The starting design is an 82-residue minibinder that lays its first strand along a strand of the target, an ASCH domain-containing protein from the Microgenomates group, and rests a helix beside it.

Target: MVWNGLKAENSPASYFNASRKRYIIKLLMAKHLLRIRAVDRKFFNAIRFDEKTIETRAATDKFRLIKPGDILKFICGKDVLEKKVLKAYHFKNIDGLIKSLEIKKIIPFASSLEEAKKIWFGFPDYKEKIKKYGLVAFELENK

Starting design: EKKYVAYVEIEEELDENGKTYYDISVKLGDPKYKNLDDVKDYVAKFVFDPETKKLTIKGSNNPDIDELLKEIAKFALKLVLQ

Predicted complex (target, then binder):
Amino acid sequence: MVWNGLKAENSPASYFNASRKRYIIKLLMAKHLLRIRAVDRKFFNAIRFDEKTIETRAATDKFRLIKPGDILKFICGKDVLEKKVLKAYHFKNIDGLIKSLEIKKIIPFASSLEEAKKIWFGFPDYKEKIKKYGLVAFELENK
Amino acid sequence: EKKYVAYVEIEEELDENGKTYYDISVKLGDPKYKNLDDVKDYVAKFVFDPETKKLTIKGSNNPDIDELLKEIAKFALKLVLQ
């Protein structure tokens, strides 16, 4: 018996440790389609060239389920681009997002925070949806 | 369309002072594998301290994706500890 090693078959300490909680989780990675309007093509291009490395959406049910390892499939007209989600953030409001993340990685062509907010709230219903649901942000693979 | 599966094993442990910590293994691979031991594509191991909420990497076989596997571990921890 190897009692001193806290192993060996059937030692009290070894047996006690074997009864601790153990979880085995299987996570299927999902693909999510995200449409970008033709008028917003510069956002699509910014993602394609790794200038925009953070995608943001109002945290509706569809977007709250997106997790690290999932793939975002961006569609702009006939063009398609896939990016893996590296990290997912949840914010109650835009102030929390601005304190945590670099705005240049979200809207690289905005010259100031004020311009970025103007661009964001120019999207239909975005301000109201953010107020109701909050925000999600996805850090995307880049290279 | 190739699908990927993350297999996350989380095991509760006690240190020498009786303090709880968690050993975590994240394996990312093809969903056709039935056992964790068969999954060999990407593996990282972590330790999680539930008091400090600190997740520390112990080792991996592909450093290029350590951050991704760490975020997958965080997601899995939320599922089972909250």
């Amino acid at each position: 018996m190897v009692w001193n090693g806290l192993k060996a078959e059937n030692s009290p300490a070894s047996y006690f440790n074997a009864s601790r909680k153990r979880y085995i989780i299987k996570l299927l990675m999902a693909k999510h389609l995200l449409r970008i309007r033709a008028v917003d093509r510069k956002f699509f291009n910014a993602i394609r060239f790794d200038e925009k490395t953070i995608e943001t959406r109002a945290a509706t049910d569809k977007f709250r389920l997106i997790k690290p390892g999932d793939i975002l499939k961006f569609i702009c007209g006939k063009d398609v681009l896939e990016k893996k989600v590296l990290k997912a953030y949840h914010f109650k409001n835009i102030d929390g997002l601005i304190k945590s993340l670099e705005i240049k990685k979200i809207i690289p062509f905005a010259s100031s925070l004020e311009e970025a907010k103007k661009i964001w709230f120019g999207f239909p219903d975005y301000k109201e949806k953010i107020k109701k649901y909050g925000l999600v942000a996805f850090e995307l693979e880049n290279k | 369309e190739k699908k990927y599966v993350a297999y996350v094993e989380i095991e509760e442990e006690l240190d020498e002072n009786g303090k709880t910590y968690y050993d975590i293994s994240v394996k990312l691979g093809d969903p056709k594998y039935k056992n964790l031991d068969d999954v060999k594509d990407y593996v990282a191991k972590f330790v999680f301290d539930p008091e400090t909420k600190k997740l520390t990497i112990k080792g991996s076989n592909n450093p290029d994706i350590d951050e991704l596997l760490k975020e997958i571990a965080k997601f899995a921890l939320k599922l089972v500890l909250q």

Binder Y4, A6, V8, I10 and E12 form backbone hydrogen bonds with target M29, L27, I25, Y23 and K21, respectively. The helix covers target P68 at one end and Y23 and I25 at the other. Every structure and binding outcome here is computed, not measured. Each variant is compared with the baseline, the leading design so far, initially this one.

Y7->F/K74->E alters a tyrosine lying against target K26 and a helix lysine near the like-charged target K87. The variant underperforms in silico. F7 keeps the K26 contact, while E74 finds no steady partner, so the charge reversal yields no salt bridge. The contacts leave the decline unexplained.

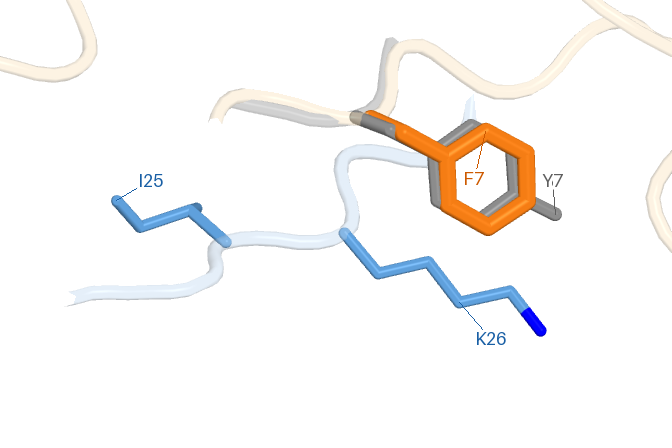
Y7->F beside target I25 and K26, with the old side chain gray, the new one orange and target residues blue. The close-ups each come from a single predicted structure, whose polar contacts are dashed; only those that persist from model to model count as bonds in the text.

A6->D/V8->F changes two residues whose backbones pair with target L27 and I25. This is predicted to be severely damaging, and no reliable binding mode emerges. A charge and a bulky ring may fit poorly along the paired strands, though either could be responsible.

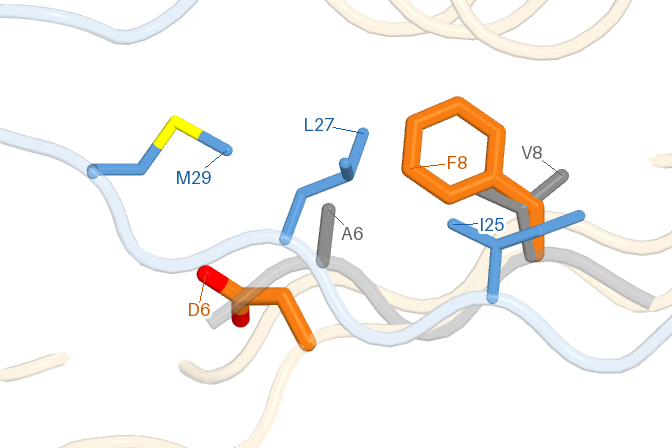
A6->D/V8->F laid onto the baseline pose, with target I25, L27 and M29.

In L68->Q/E71->A, both original helix residues touch target P68, and E71 also forms a salt bridge with target K87. The variant underperforms badly in silico and cannot be placed with confidence. Losing both nonpolar cover for the proline and a charge pair plausibly loosens the helix's hold.

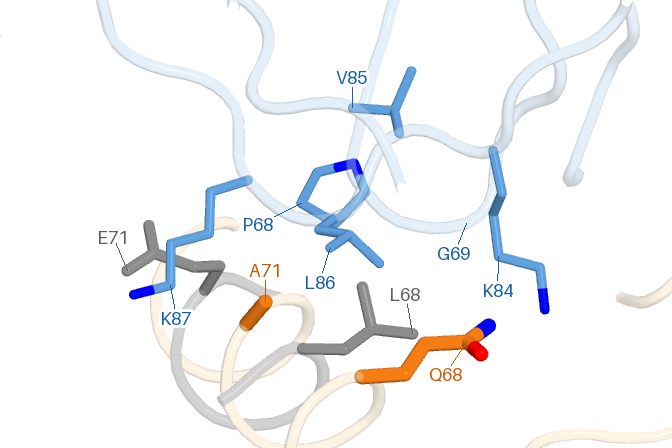
L68->Q/E71->A near target P68, L86 and K87.

E9->S/L68->I replaces the strand's salt-bridge partner for target R22 and the leucine on target P68. The predicted damage is large. S9 only grazes R22, and I68 meets target K84 and L86 instead of P68. New contacts from binder E11 to target R22 and binder L28 to target M29 do not compensate. Leaving the proline may be costly, but that swap is not isolated.

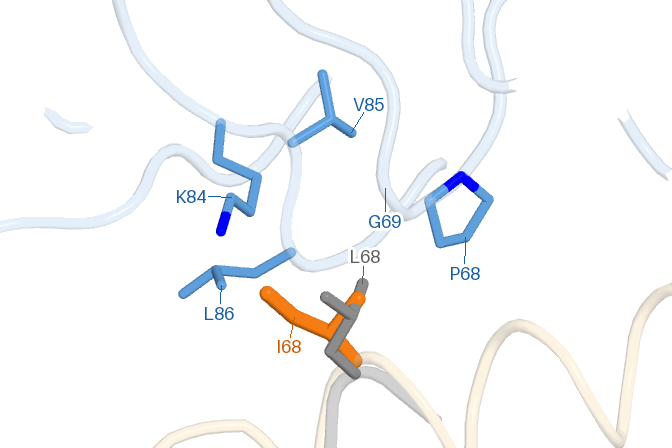
L68->I among target P68, K84 and L86.

Y4->I/V80->Q involves the tyrosine that pairs with and leans on target M29, and the valine against target Y23 and I25. It is predicted to be highly damaging, leaving the binder's placement uncertain. A polar amide probably suits the valine's hydrophobic patch poorly, although I4 may contribute.

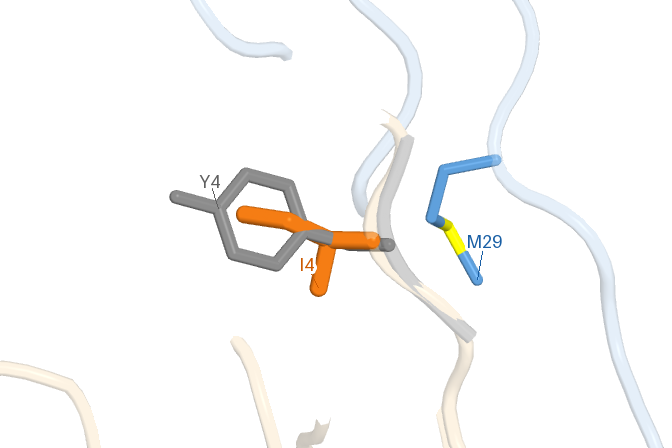
Y4->I laid onto the baseline pose beside target M29.

Y4->F/E11->D takes the hydroxyl off the ring at target M29 and shortens a glutamate that merely brushes target K21 and R22. The pair is predicted to be tolerated, with no real change, and the baseline stays. F4 retains the pairing and packing, suggesting that the hydroxyl is dispensable. D11 gains a salt bridge with R22, without evident net benefit.

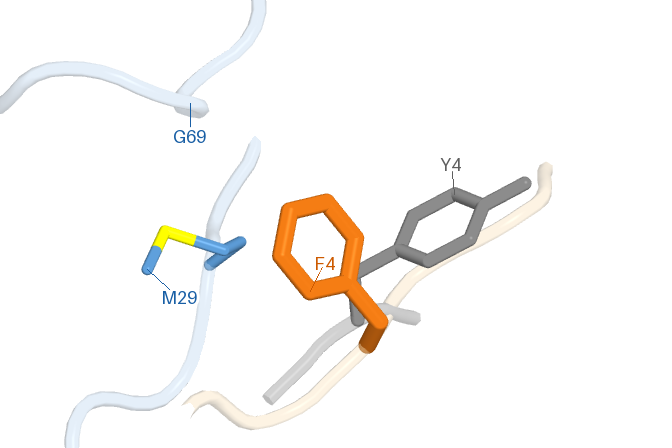
Y4->F with target M29 and G69.

With A6->K/E71->D, the swaps fall on the alanine paired with target L27 and the glutamate reaching target P68 and K87. This variant falls far below the baseline in silico, with no dependable pose. Lysine may crowd the alanine's site, or aspartate may be too short to do the glutamate's job.

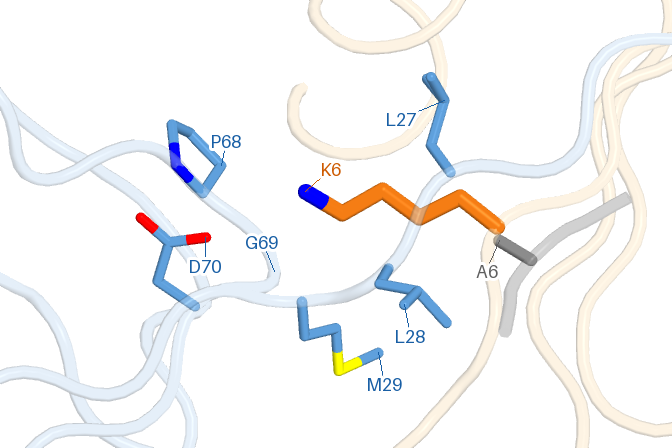
A6->K near target L27, M29 and P68.

E9->D/P31->W shortens the acid on target R22 and replaces a loop proline that has no persistent target contact. The combination is predicted to be advantageous and becomes the baseline. D9 keeps the salt bridge, and binder E11 now lies against R22, while W31 makes no lasting contact. Neither swap can be credited alone, and the contacts offer little explanation.

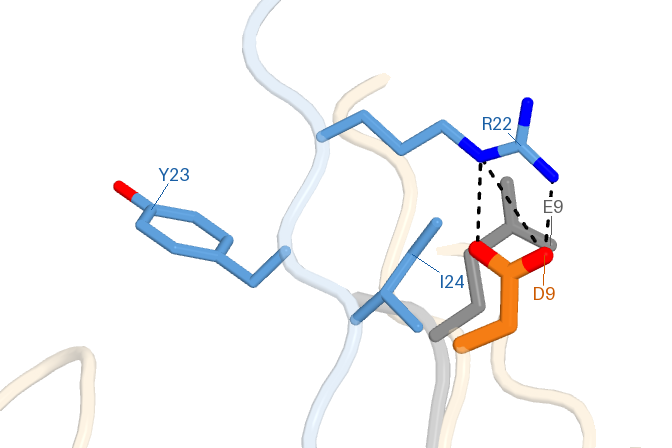
E9->D beside target R22, Y23 and I24.

E1->Q/Y4->M changes the terminal glutamate, now only skimming target K31, and the tyrosine on target M29. It outperforms the baseline in silico, and both swaps carry forward. Q1 lightly touches target E82, and M4 preserves the pairing and packing with M29. Removing an acid near E82 may ease repulsion, or flexible methionine may fit more comfortably.

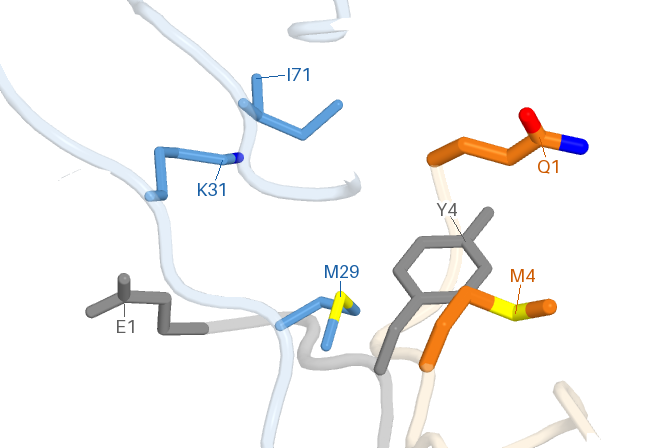
E1->Q/Y4->M with target M29, K31 and I71.

E12->Y/V80->F puts rings in place of the glutamate paired with target K21 and the valine on target Y23 and I25. The result is predicted to be very damaging. The binder shifts: Y12 pairs with target S19, and F80 lies on K21 and Y23, hydrogen-bonding to the latter through the backbone but leaving I25. The original pose may lack room for these rings.

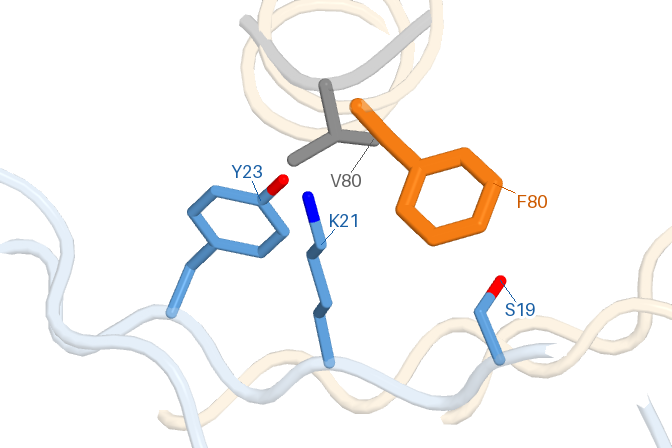
V80->F with target S19, K21 and Y23, the old binder laid onto the new pose.

L68->H/L81->I alters two helix leucines, the first resting on target P68 and L86, the second hardly reaching target Y23. In silico, the variant underperforms. H68 keeps only P68, I81 has no steady contact, and binder E71 loses its salt bridge to target K87. The more polar histidine may disturb the packing that positions this glutamate.

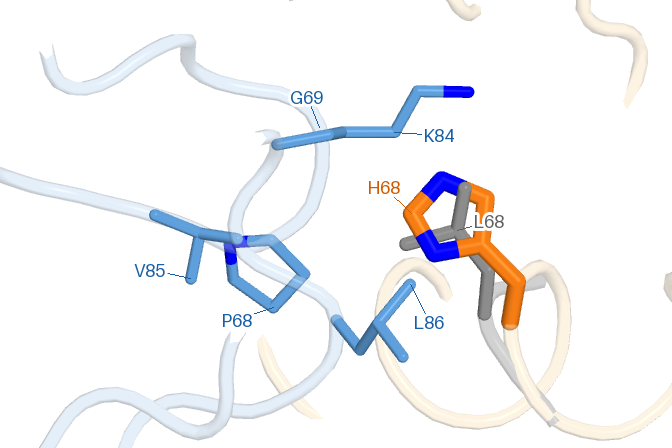
L68->H near target P68, V85 and L86.

V5->I/V80->A enlarges the valine on target K26 and trims the one on target Y23 and I25. It underperforms by a wide margin in silico. The pose changes, with I5 meeting target I24, and A80 touching Y23 and making backbone hydrogen bonds to target K21 and Y23. Alanine may be too small to hold the helix over I25, though I5 could also promote the shift.

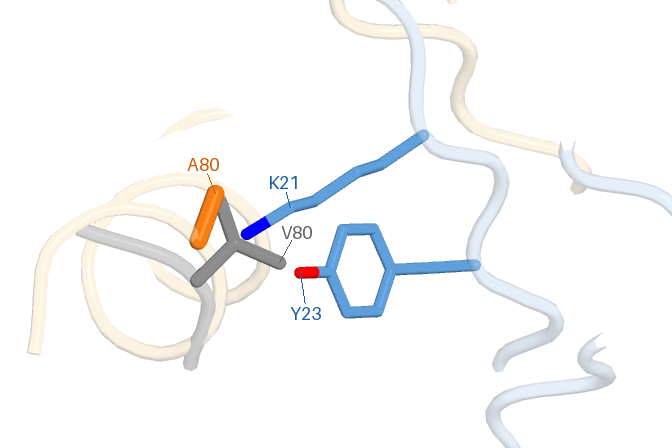
V80->A with target K21 and Y23, the old binder laid onto the new pose.

L28->F/F75->Y changes a second-strand leucine just within reach of target M29 and a helix phenylalanine against target L27, K67 and P68. The prediction is that this is advantageous, and both swaps join the baseline. F28 now packs against M29, while Y75 keeps L27 and K67 but leaves P68. The larger side chain at 28 plausibly fills space beside the methionine, although the tyrosine may share the credit.

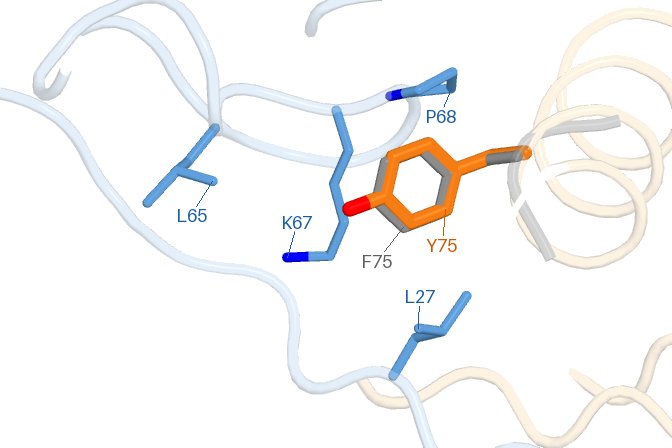
F75->Y among target L27, L65, K67 and P68.

I10->A/E71->L removes the isoleucine's bulk from target Y23 and I25 and the glutamate from target P68 and K87. Heavy damage is predicted. A10 keeps only its backbone pairing, and L71 has no stable partner. Binder V8, Y22 and L36 pick up target I25, Y23 and I24, respectively, but these apparently cannot replace the lost packing and salt bridge.

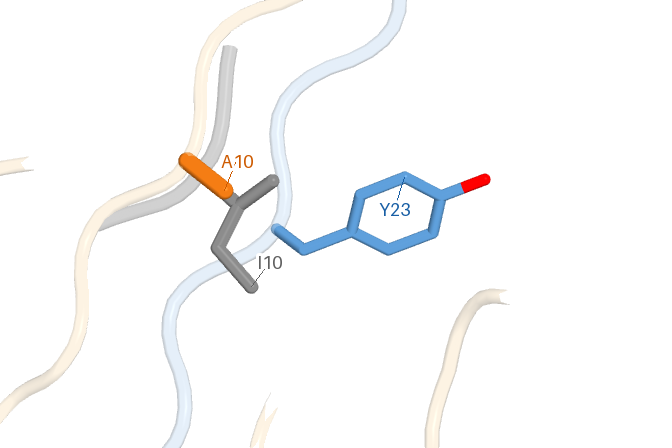
I10->A at target Y23, the old binder laid onto the new pose.

D9->E/E13->M changes the acids that form salt bridges with target R22 and R20. The variant performs on a par with the baseline in silico and is not kept. E9 still bridges to R22, and M13 trades R20 for target N17, A18 and S19. Binder E11 and E12 add hydrogen bonds to target S19 and R20, respectively, so this edge seems able to exchange one set of contacts for another.

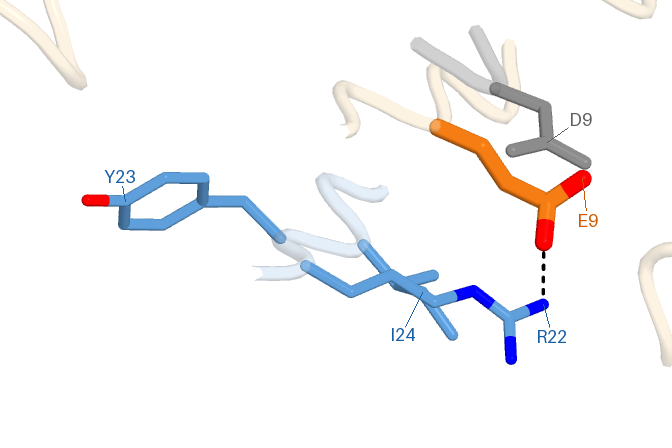
D9->E beside target R22, Y23 and I24.

D9->T/I10->V removes the acid facing target R22 and shortens the isoleucine on target Y23 and I25. Both together are predicted to be tolerated, leaving the baseline unchanged. T9 has only glancing contacts, and V10 loses I25 but still pairs with and covers Y23. The salt bridge therefore looks optional, which points toward L68->I in the earlier E9->S/L68->I decline.

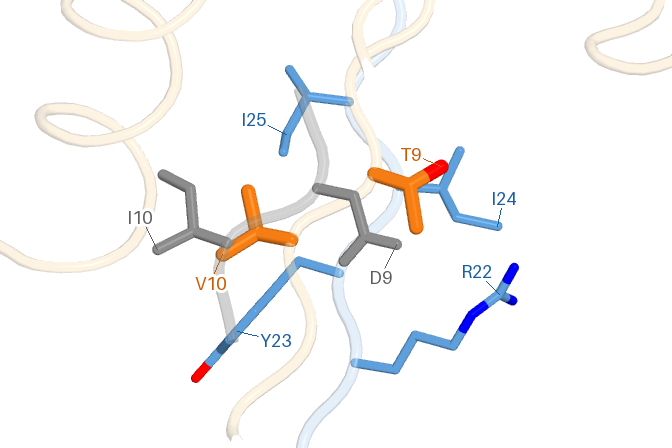
D9->T/I10->V along target R22, Y23, I24 and I25.

The best design overall carries E1->Q/Y4->M/E9->D/L28->F/P31->W/F75->Y. It far outperforms the start in silico, and its interface is predicted with confidence.

Final design: QKKMVAYVDIEEELDENGKTYYDISVKFGDWKYKNLDDVKDYVAKFVFDPETKKLTIKGSNNPDIDELLKEIAKYALKLVLQ

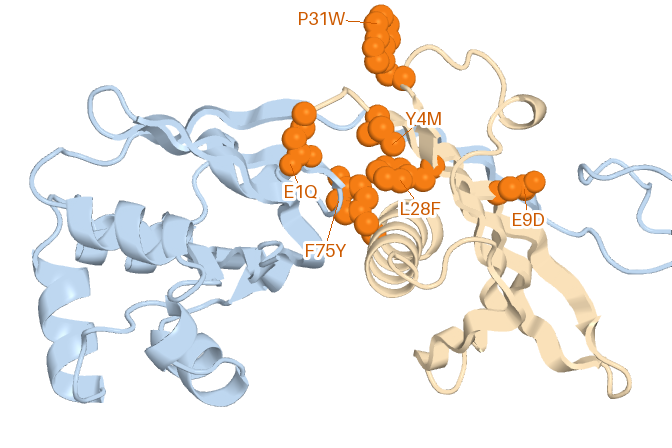
The final complex, with the target pale blue, the binder pale orange and side chains that differ from the start as orange spheres.

For this target, the predictions favor a binder strand paired from target K21 to M29, backed by a closely fitted helix. Since all swaps came in pairs, the preferences at single positions remain inferences. On the binder, they favor a branched hydrophobic residue at 10 and valine at 80 over the target's Y23 and I25 patch, leucine at 68 on target P68, and glutamate at 71 reaching target K87. Target M29 accommodates methionine or an aromatic at binder 4, with phenylalanine at 28 alongside, and tyrosine at 75 suits target L27 and K67.

The acids at binder 9 and 13 appear replaceable. The swaps to avoid are those that accompany the predicted losses: charged residues at 6, a ring at 8, alanine at 10, and departures from L68, E71 or V80.